# Mutating a nanobody against a bacterial DUF4143 protein

The target is a bacterial DUF4143 domain-containing protein: MGIENFNNLLAHPVVGGSWEGFVIENIMSVAPARMQPYFYRSAGGAEADLILEFADGKKWAIEIKRNSAPSLSKGFYIACEDIQPDKRFVIYSGKDTFPMGDGVIATSLNAVMEEIMNY

The starting nanobody, numbered sequentially along its chain: QVQLVESGGGLVQAGGSLRLSCAASGSTISDYTVGWYRQAPGKQRDFLAVINSDGRIHYADSVKGRFTISRDNAKNTAYLQMNSLKVEDTAVYYCAAFRRRSIYTEYWGQGTQVTVSS

The predicted pose of the binder on its target:
């Protein structure tokens, strides 16, 4: 599981779709000093689209979904068990904020950017 | 303070229906978003449905067309109508209430067991 499961997004930008790239670009535009973006993947089936690591060592795990109905994959739950992030989000295309269970908050890109700016 | 109590769970045969209720006390929940969630043993808690204070509704794909969330603010109660139940719907069902701007201030019920037999 060690550090080899984290992959630096700055070296290998996400190519999957314009929405994911758009989300990551906007998050990085408000990033505080020394915040680093990763994606996470493990042999045990963990997958997280975006992990933000802040200068104090805290981590946020973010799932990025295109549609207006947010959903969580099994891989994201496994990733959160591995990482134990301090905050857990699903960014989707809607504007409402609500809990998904197990500390995961479904919310908008703008709401997450506000959270980062207040860090 | 808001207290939530779920009711309406029980044993039902596959293909059947149940209506769950989430009765709130202590304060009105008319300004809250209310949601339903479930957890089967050994599995993560699943989001099922939410209804916002302005009436906007979101469903998980797994229950669209079978489950219907509603609320009755005069009774300070939210509901989950569950139709066409399957064995895999067996779980403890929870309701929750939270404010839009204070997502980390949330209230959860104790849960009600739903068991679907074949």
């Amino acid at each position: 599981m060690g550090i080899e499961n984290f992959n630096n997004l700055l070296a290998h930008p996400v190519v999957g779709g314009s929405w994911e790239g758009f989300v990551i670009e906007n998050i990085m535009s408000v990033a505080p000093a020394r915040m680093q973006p990763y994606f996470y993947r493990s042999a045990g089936g963990a997958e997280a689209d975006l992990i933000l690591e802040f200068a104090d060592g805290k981590k946020w795990a973010i799932e990025i979904k295109r549609n207006s109905a947010p959903s969580l994959s099994k891989g994201f739950y496994i990733a959160c068990e591995d990482i134990q992030p301090d905050k857990r989000f699903v960014i989707y295309s809607g504007k409402d904020t609500f809990p998904m269970g197990d500390g995961v908050i479904a919310t908008s890109l703008n709401a997450v950017m506000e959270e980062i700016m207040n860090y | 303070q808001v207290q939530l109590v779920e009711s309406g769970g029980g044993l039902v045969q596959a293909g059947g229906s149940l209506r769950l209720s989430c009765a709130a006390s202590g304060s009105t929940i008319s300004d809250y978003t209310v949601g339903w969630y479930r957890q089967a043993p050994g599995k993560q808690r699943d989001f099922l449905a939410v209804i916002n204070s302005d009436g906007r509704i979101h469903y998980a794909d797994s229950v669209k067309g079978r489950f219907t969330i509603s609320r009755d603010n005069a009774k300070n109660t939210a509901y989950l109508q569950m139709n066409s139940l399957k064995v895999e719907d067996t779980a403890v069902y929870y309701c929750a209430a939270f404010r839009r701007r204070s997502i980390y201030t949330e209230y959860w019920g104790q849960g009600t067991q739903v068991t679907v037999s074949s």

All structures and binding effects here are computed predictions, not laboratory measurements.

1. Q: Does predicted binding go down after the nanobody mutations p.Asn52Arg + p.Tyr59Trp + p.Tyr104Phe + p.Glu106Lys? A: Yes, sharply, so the starting design remains the baseline. Asn52 in CDR2 originally hydrogen-bonds to target Asp96, while the other three residues only graze the target. Arginine could complement that acid but may be too long for the space. The variant has no reliable pose, leaving the cause open.

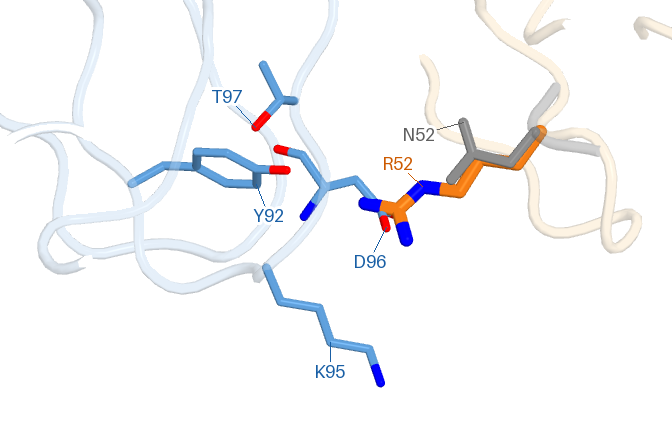
Here p.Asn52Arg is laid onto the baseline pose near target Lys95 and Asp96, with the old side chain gray, the new one orange and target residues blue. The close-ups each come from a single predicted structure, whose polar contacts are dashed; the text counts only contacts that most of the models share.

2. Q: Is p.Phe98Ile + p.Ile103Phe + p.Tyr104Phe + p.Glu106Tyr a good or bad idea for binding? A: A bad one; predicted binding drops steeply. In the baseline's CDR3, Phe98 rests on target Thr97 and Pro99, and Ile103 covers target Thr97, Phe98, Pro99 and Ile105. The replacements can all make nonpolar contacts, yet no convincing complex emerges. Shape may matter as much as hydrophobicity.

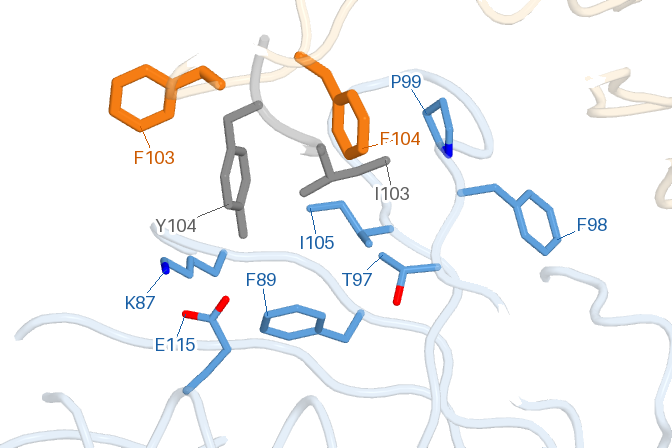
The p.Tyr104Phe and p.Ile103Phe mutations are shown with target Phe89, Pro99, Ile105 and Glu115.

3. Q: Would p.Phe98Leu + p.Arg101Phe + p.Tyr104Met + p.Glu106Leu count as affinity maturation? A: No, predicted affinity erodes badly. CDR3 loses an aromatic ring that packs on target Thr97 and Pro99, and trades two charges for greasy side chains where it has little or no target contact. That might disturb the loop, but there is no trustworthy pose to check.

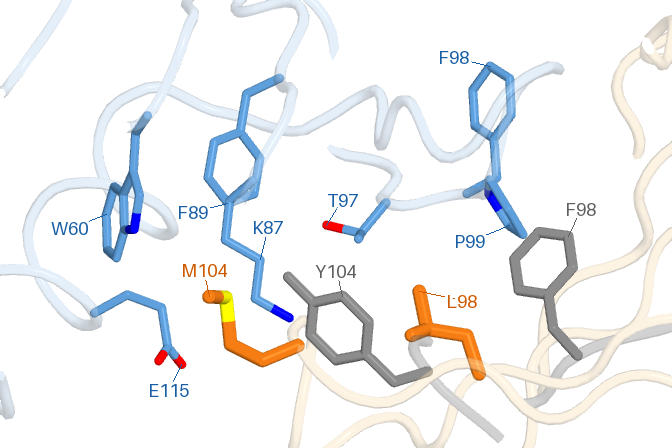
The p.Phe98Leu and p.Tyr104Met mutations appear with target Phe89, Thr97 and Pro99.

4. Q: True or false: p.His58Lys + p.Tyr104Phe strengthens predicted binding. A: False; it gets much weaker. His58 in CDR2 hydrogen-bonds to target Asp96 and packs against target Phe98. Lysine offers the acid a positive charge but lacks a flat face for the ring. The docking becomes uncertain, and p.Tyr104Phe, present in two earlier losses, could equally be responsible.

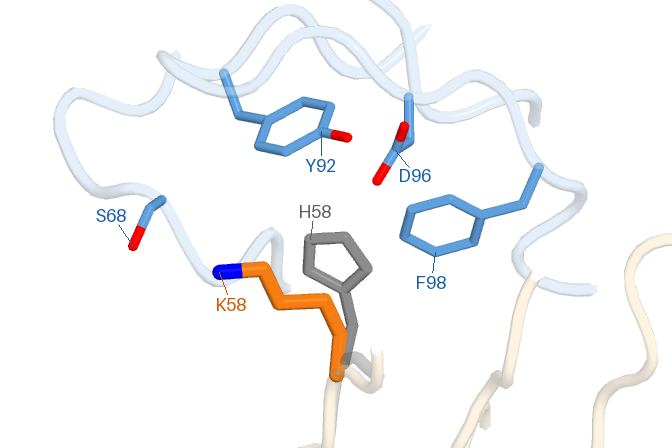
The p.His58Lys mutation is overlaid on the baseline pose beside target Tyr92, Asp96 and Phe98.

5. Q: Could p.Phe98Val + p.Ile103Met boost binding? A: No, it is predicted to stay about level. The smaller Val98 keeps target Pro99 but lets go of Thr97. Met103 holds target Thr97 and reaches Glu115, giving up Phe98, Pro99 and Ile105. Nanobody Tyr104 gains a hydrogen bond to target Glu115, and Glu106 settles against target Pro99. Gains and losses seem to cancel, and the baseline stays.

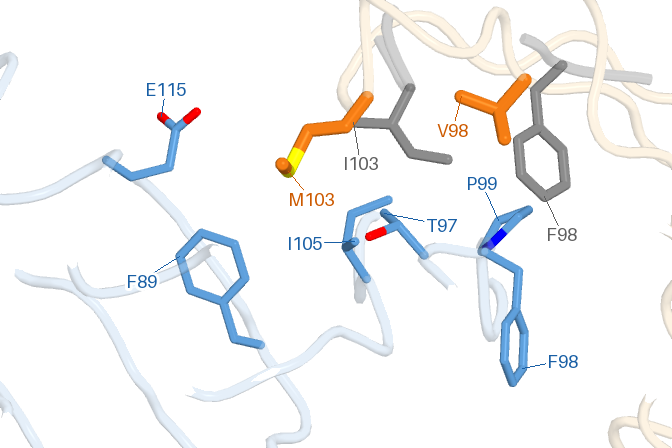
The p.Ile103Met and p.Phe98Val mutations are shown with target Thr97, Pro99 and Glu115.

6. Q: After p.Arg56Asn + p.Tyr59Phe + p.Phe98Glu + p.Ile103Phe, does predicted binding fall? A: Yes, a long way. Arg56 in CDR2 forms a salt bridge with target Asp96, despite the like charge of target Lys95 nearby, and neutral asparagine cannot replace it. Glu98 also brings a charge to a spot that packs on target Pro99. Either could hurt, but no dependable pose remains to tell us.

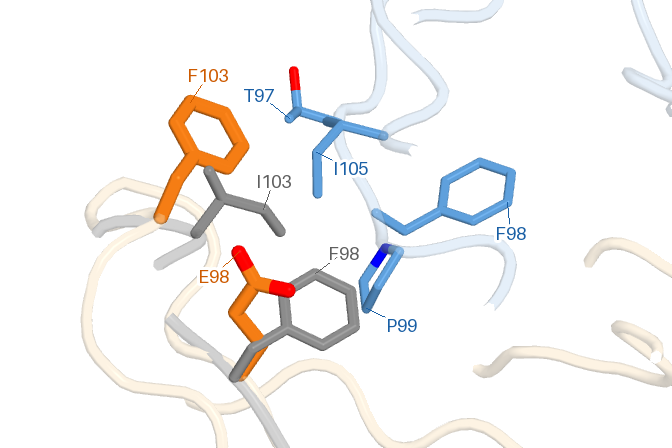
The p.Ile103Phe and p.Phe98Glu mutations are placed on the baseline pose near target Thr97, Phe98 and Pro99.

7. Q: What about p.Val50Ile + p.Phe98Trp: good or bad for binding? A: Neither, really; predicted binding holds roughly steady. Ile50 in CDR2 leans on target Phe98 as valine does. Trp98 keeps target Pro99 and exchanges Thr97 for Phe98, while nanobody Tyr104 hydrogen-bonds to target Glu115. The extra bulk apparently fits without paying off, so the baseline stands.

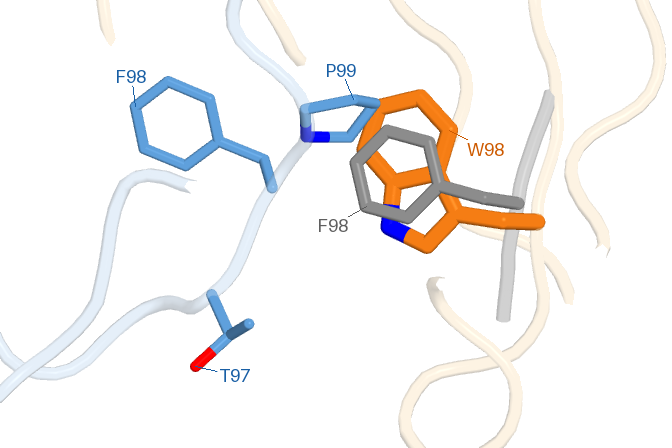
The p.Phe98Trp mutation appears with target Thr97, Phe98 and Pro99.

8. Q: Is p.His58Arg + p.Phe98Tyr an affinity-maturing change? A: No, predicted affinity stays essentially flat. Arg58 preserves the packing on target Phe98 and turns the hydrogen bond with Asp96 into a salt bridge. It also packs on target Tyr92 and hydrogen-bonds to it and to the Ser68 backbone. Tyr98 retains target Pro99 but loses Thr97. The cost of stripping water from arginine may offset its new bonds, and neither mutation is kept.

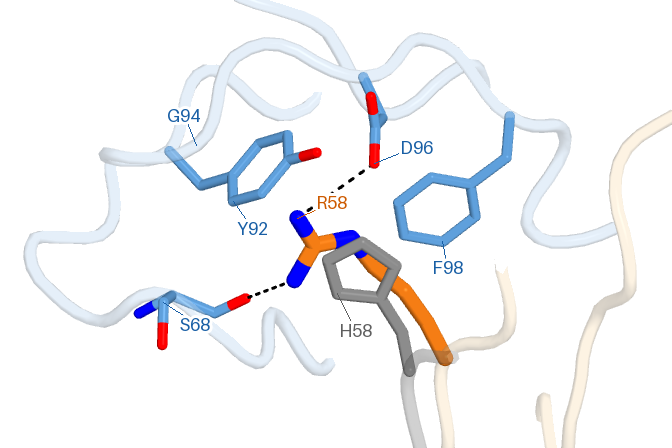
The p.His58Arg mutation is shown among target Ser68, Tyr92, Asp96 and Phe98.

9. Q: True or false: p.Arg56Tyr + p.Phe98Tyr tightens predicted binding. A: False; it becomes far weaker, and the nanobody finds no reliable position. Tyr98 is tolerated in variant 8, so suspicion falls on losing the salt bridge from Arg56 to target Asp96. That fits variant 6, although neither changes Arg56 alone.

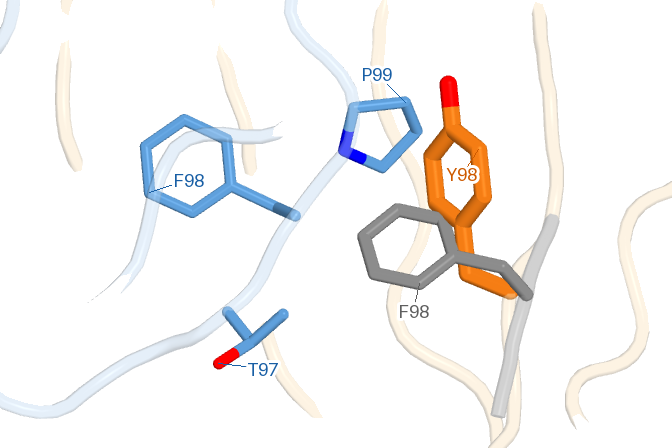
The p.Phe98Tyr mutation is superimposed on the baseline pose beside target Thr97, Phe98 and Pro99.

10. Q: Might p.His58Asn + p.Phe98Ile give binding a lift? A: No, the prediction is about level, and the baseline is unchanged. Asparagine's amide can mimic a histidine nitrogen, and Asn58 keeps both the hydrogen bond to target Asp96 and the packing on target Phe98. Ile98 holds target Pro99 but not Thr97, and nanobody Glu106 also packs on that proline.

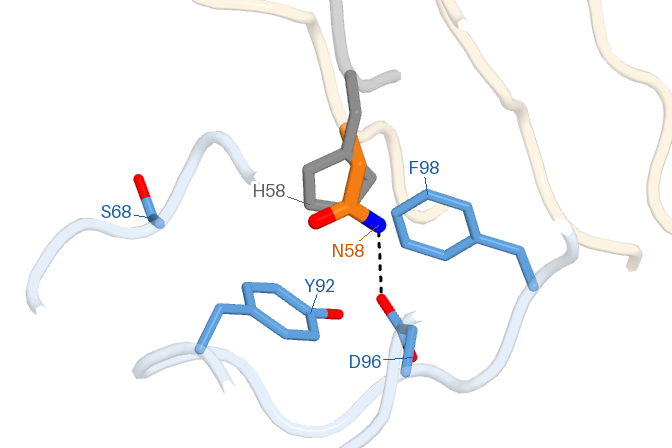
The p.His58Asn mutation appears with target Tyr92, Asp96 and Phe98.

11. Q: Does predicted binding decline with p.Phe98Arg + p.Tyr104Thr? A: Yes, severely. Arginine replaces the ring lying on target Thr97 and Pro99, and threonine shortens a side chain that only brushes the target. No credible pose results. Together with Glu98 in variant 6, this hints that nanobody position 98 dislikes either charge.

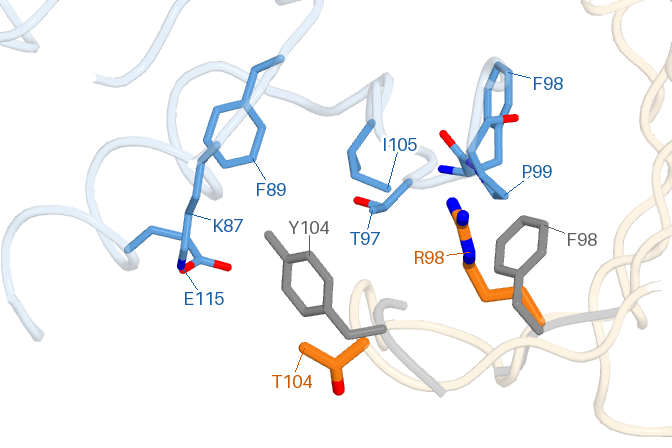
The p.Phe98Arg and p.Tyr104Thr mutations are laid onto the baseline pose near target Phe89, Thr97 and Pro99.

12. Q: Good idea or bad idea: p.Phe98Met + p.Ile103Met? A: Good idea; predicted affinity rises greatly, making this the new baseline. Met98 covers target Thr97, Phe98, Pro99 and Ile105, the patch Ile103 used to occupy. Met103 keeps target Thr97 and extends to Phe89, Thr107, Ala111 and Glu115. The Tyr104 and Glu106 contacts of variant 5 return. That variant differs only in having Val98, so Met98 makes the difference when Met103 is present. Its flexible chain probably fills the space Met103 leaves.

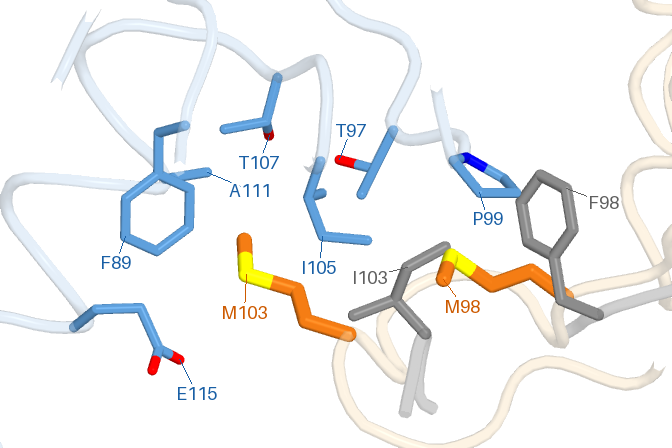
The p.Ile103Met and p.Phe98Met mutations are shown with target Phe89, Thr97, Pro99, Ile105 and Ala111.

13. Q: Would p.Asn52Thr + p.Arg101Gly be considered affinity maturation? A: Yes, predicted affinity improves, and both mutations join the baseline. Thr52 still packs on target Asp96 but lacks asparagine's hydrogen bond. Position 101 has no lasting target contact before or after, and nanobody Met103 loses target Ala111. The contacts do not explain the gain, though glycine might help CDR3 bend.

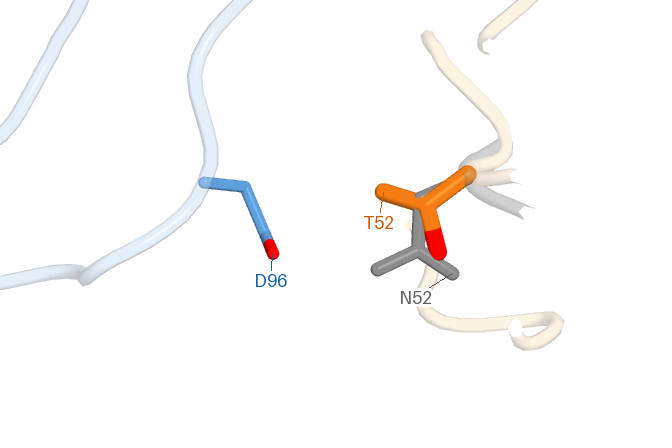
The p.Asn52Thr mutation appears beside target Asp96.

14. Q: True or false: p.Val34Met + p.Thr52Ser + p.Met98Phe + p.Met103Ile improves predicted binding. A: False; it weakens, so the baseline holds. Position 34 in CDR1 stays off the interface, and Ser52 only skims target Asp96. Nanobody Phe98 loses target Thr97, while Ile103 loses all steady contact. The pose shifts, giving nanobody Arg100 a salt bridge to target Glu114 but costing framework contacts with target Tyr77 and Met100. Undoing the methionine pair is a plausible cause.

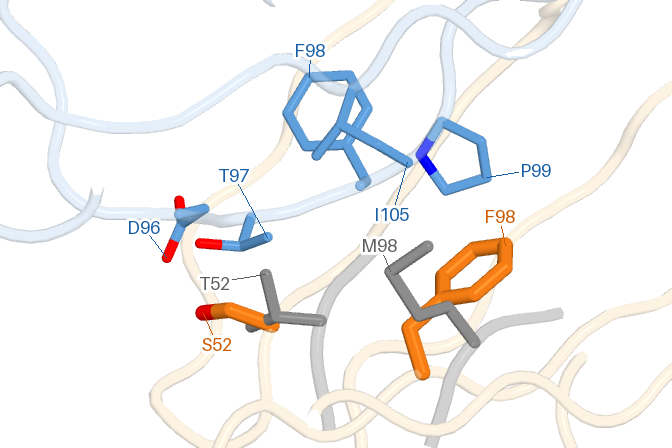
The p.Met98Phe and p.Thr52Ser mutations are shown with target Asp96, Thr97, Phe98 and Pro99.

15. Q: Could p.Asp31Asn + p.His58Leu + p.Tyr104Ser + p.Glu106Asn boost binding? A: Yes, predicted binding improves, and all four enter the baseline. Leu58 gives up hydrogen bonds to target Ser68 and Asp96 and packs on Ala69, Tyr92 and Phe98, a good setting for a nonpolar side chain. Ser104 drops tyrosine's hydrogen bonds to target Lys87 and Glu115, suggesting they are dispensable. Asn106 stays on target Pro99, now joined by framework Trp108, and Asn31 makes no steady contact. No single mutation can claim the credit.

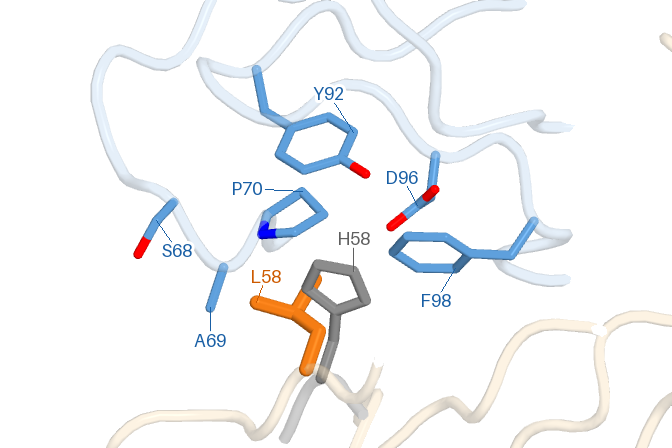
The p.His58Leu mutation appears among target Ala69, Tyr92, Asp96 and Phe98.

16. Q: Does predicted binding go down after p.Ser104Asp + p.Asn106Asp? A: No, it stays about level, and the baseline is retained. Asp104 loses serine's faint touch on target Ile105, while Asp106 still packs on target Pro99. Framework Arg45 gains a salt bridge to target Asp102, and the contact with target Thr97 passes from Met98 to Met103. Neither new acid finds a charged partner on the target, which may explain the flat result.

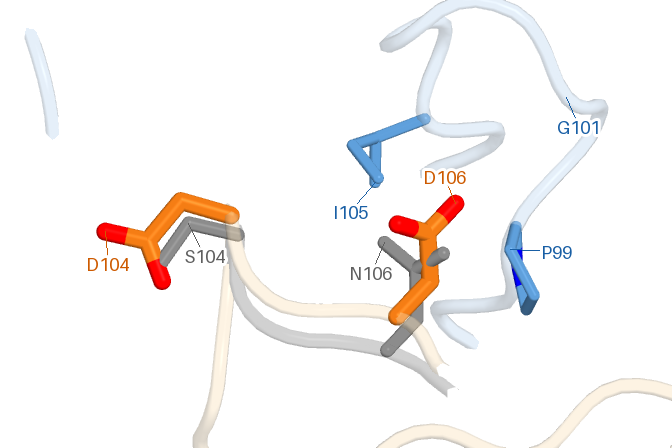
The p.Asn106Asp and p.Ser104Asp mutations are shown with target Pro99, Gly101 and Ile105.

The best design is variant 15, which carries the mutations of variants 12 and 13 and is predicted to bind far better than the start: QVQLVESGGGLVQAGGSLRLSCAASGSTISNYTVGWYRQAPGKQRDFLAVITSDGRILYADSVKGRFTISRDNAKNTAYLQMNSLKVEDTAVYYCAAMRRGSMSTNYWGQGTQVTVSS

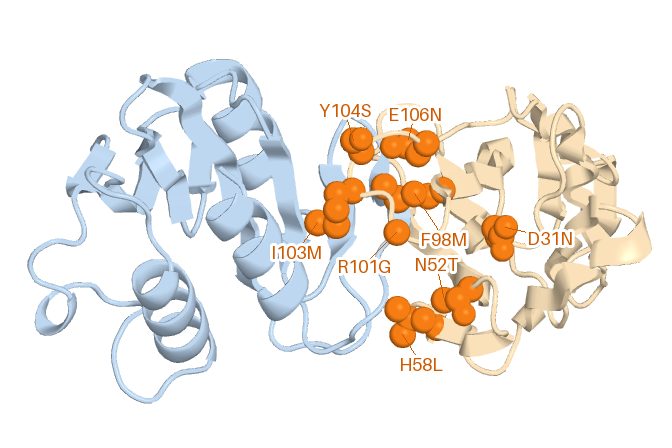
The final complex shows the target in pale blue and the nanobody in pale orange, with side chains that differ from the start as orange spheres.

The predictions favor a binder that covers the target's stretch from Asp96 to Met100 with well-fitted, mostly nonpolar side chains. Flexible methionines at nanobody positions 98 and 103 bring the largest gain. The first lies across target Thr97, Phe98, Pro99 and Ile105, and the second reaches target Phe89, Thr107, Ala111 and Glu115. Nanobody Phe47, Val50 and Leu58 surround target Phe98, while Tyr37, Asn106 and Trp108 meet target Pro99, with Tyr37 hydrogen-bonding to its backbone. At target Asp96, the favored arrangement is a salt bridge from Arg56 with compact Thr52 alongside.

The predictions argue against replacing Arg56, putting a charge at nanobody position 98, or using phenylalanine at 103 or 104, though each is tested only alongside other mutations. Extra polar bonds alone do not bring a predicted gain; the biggest step comes with broader packing.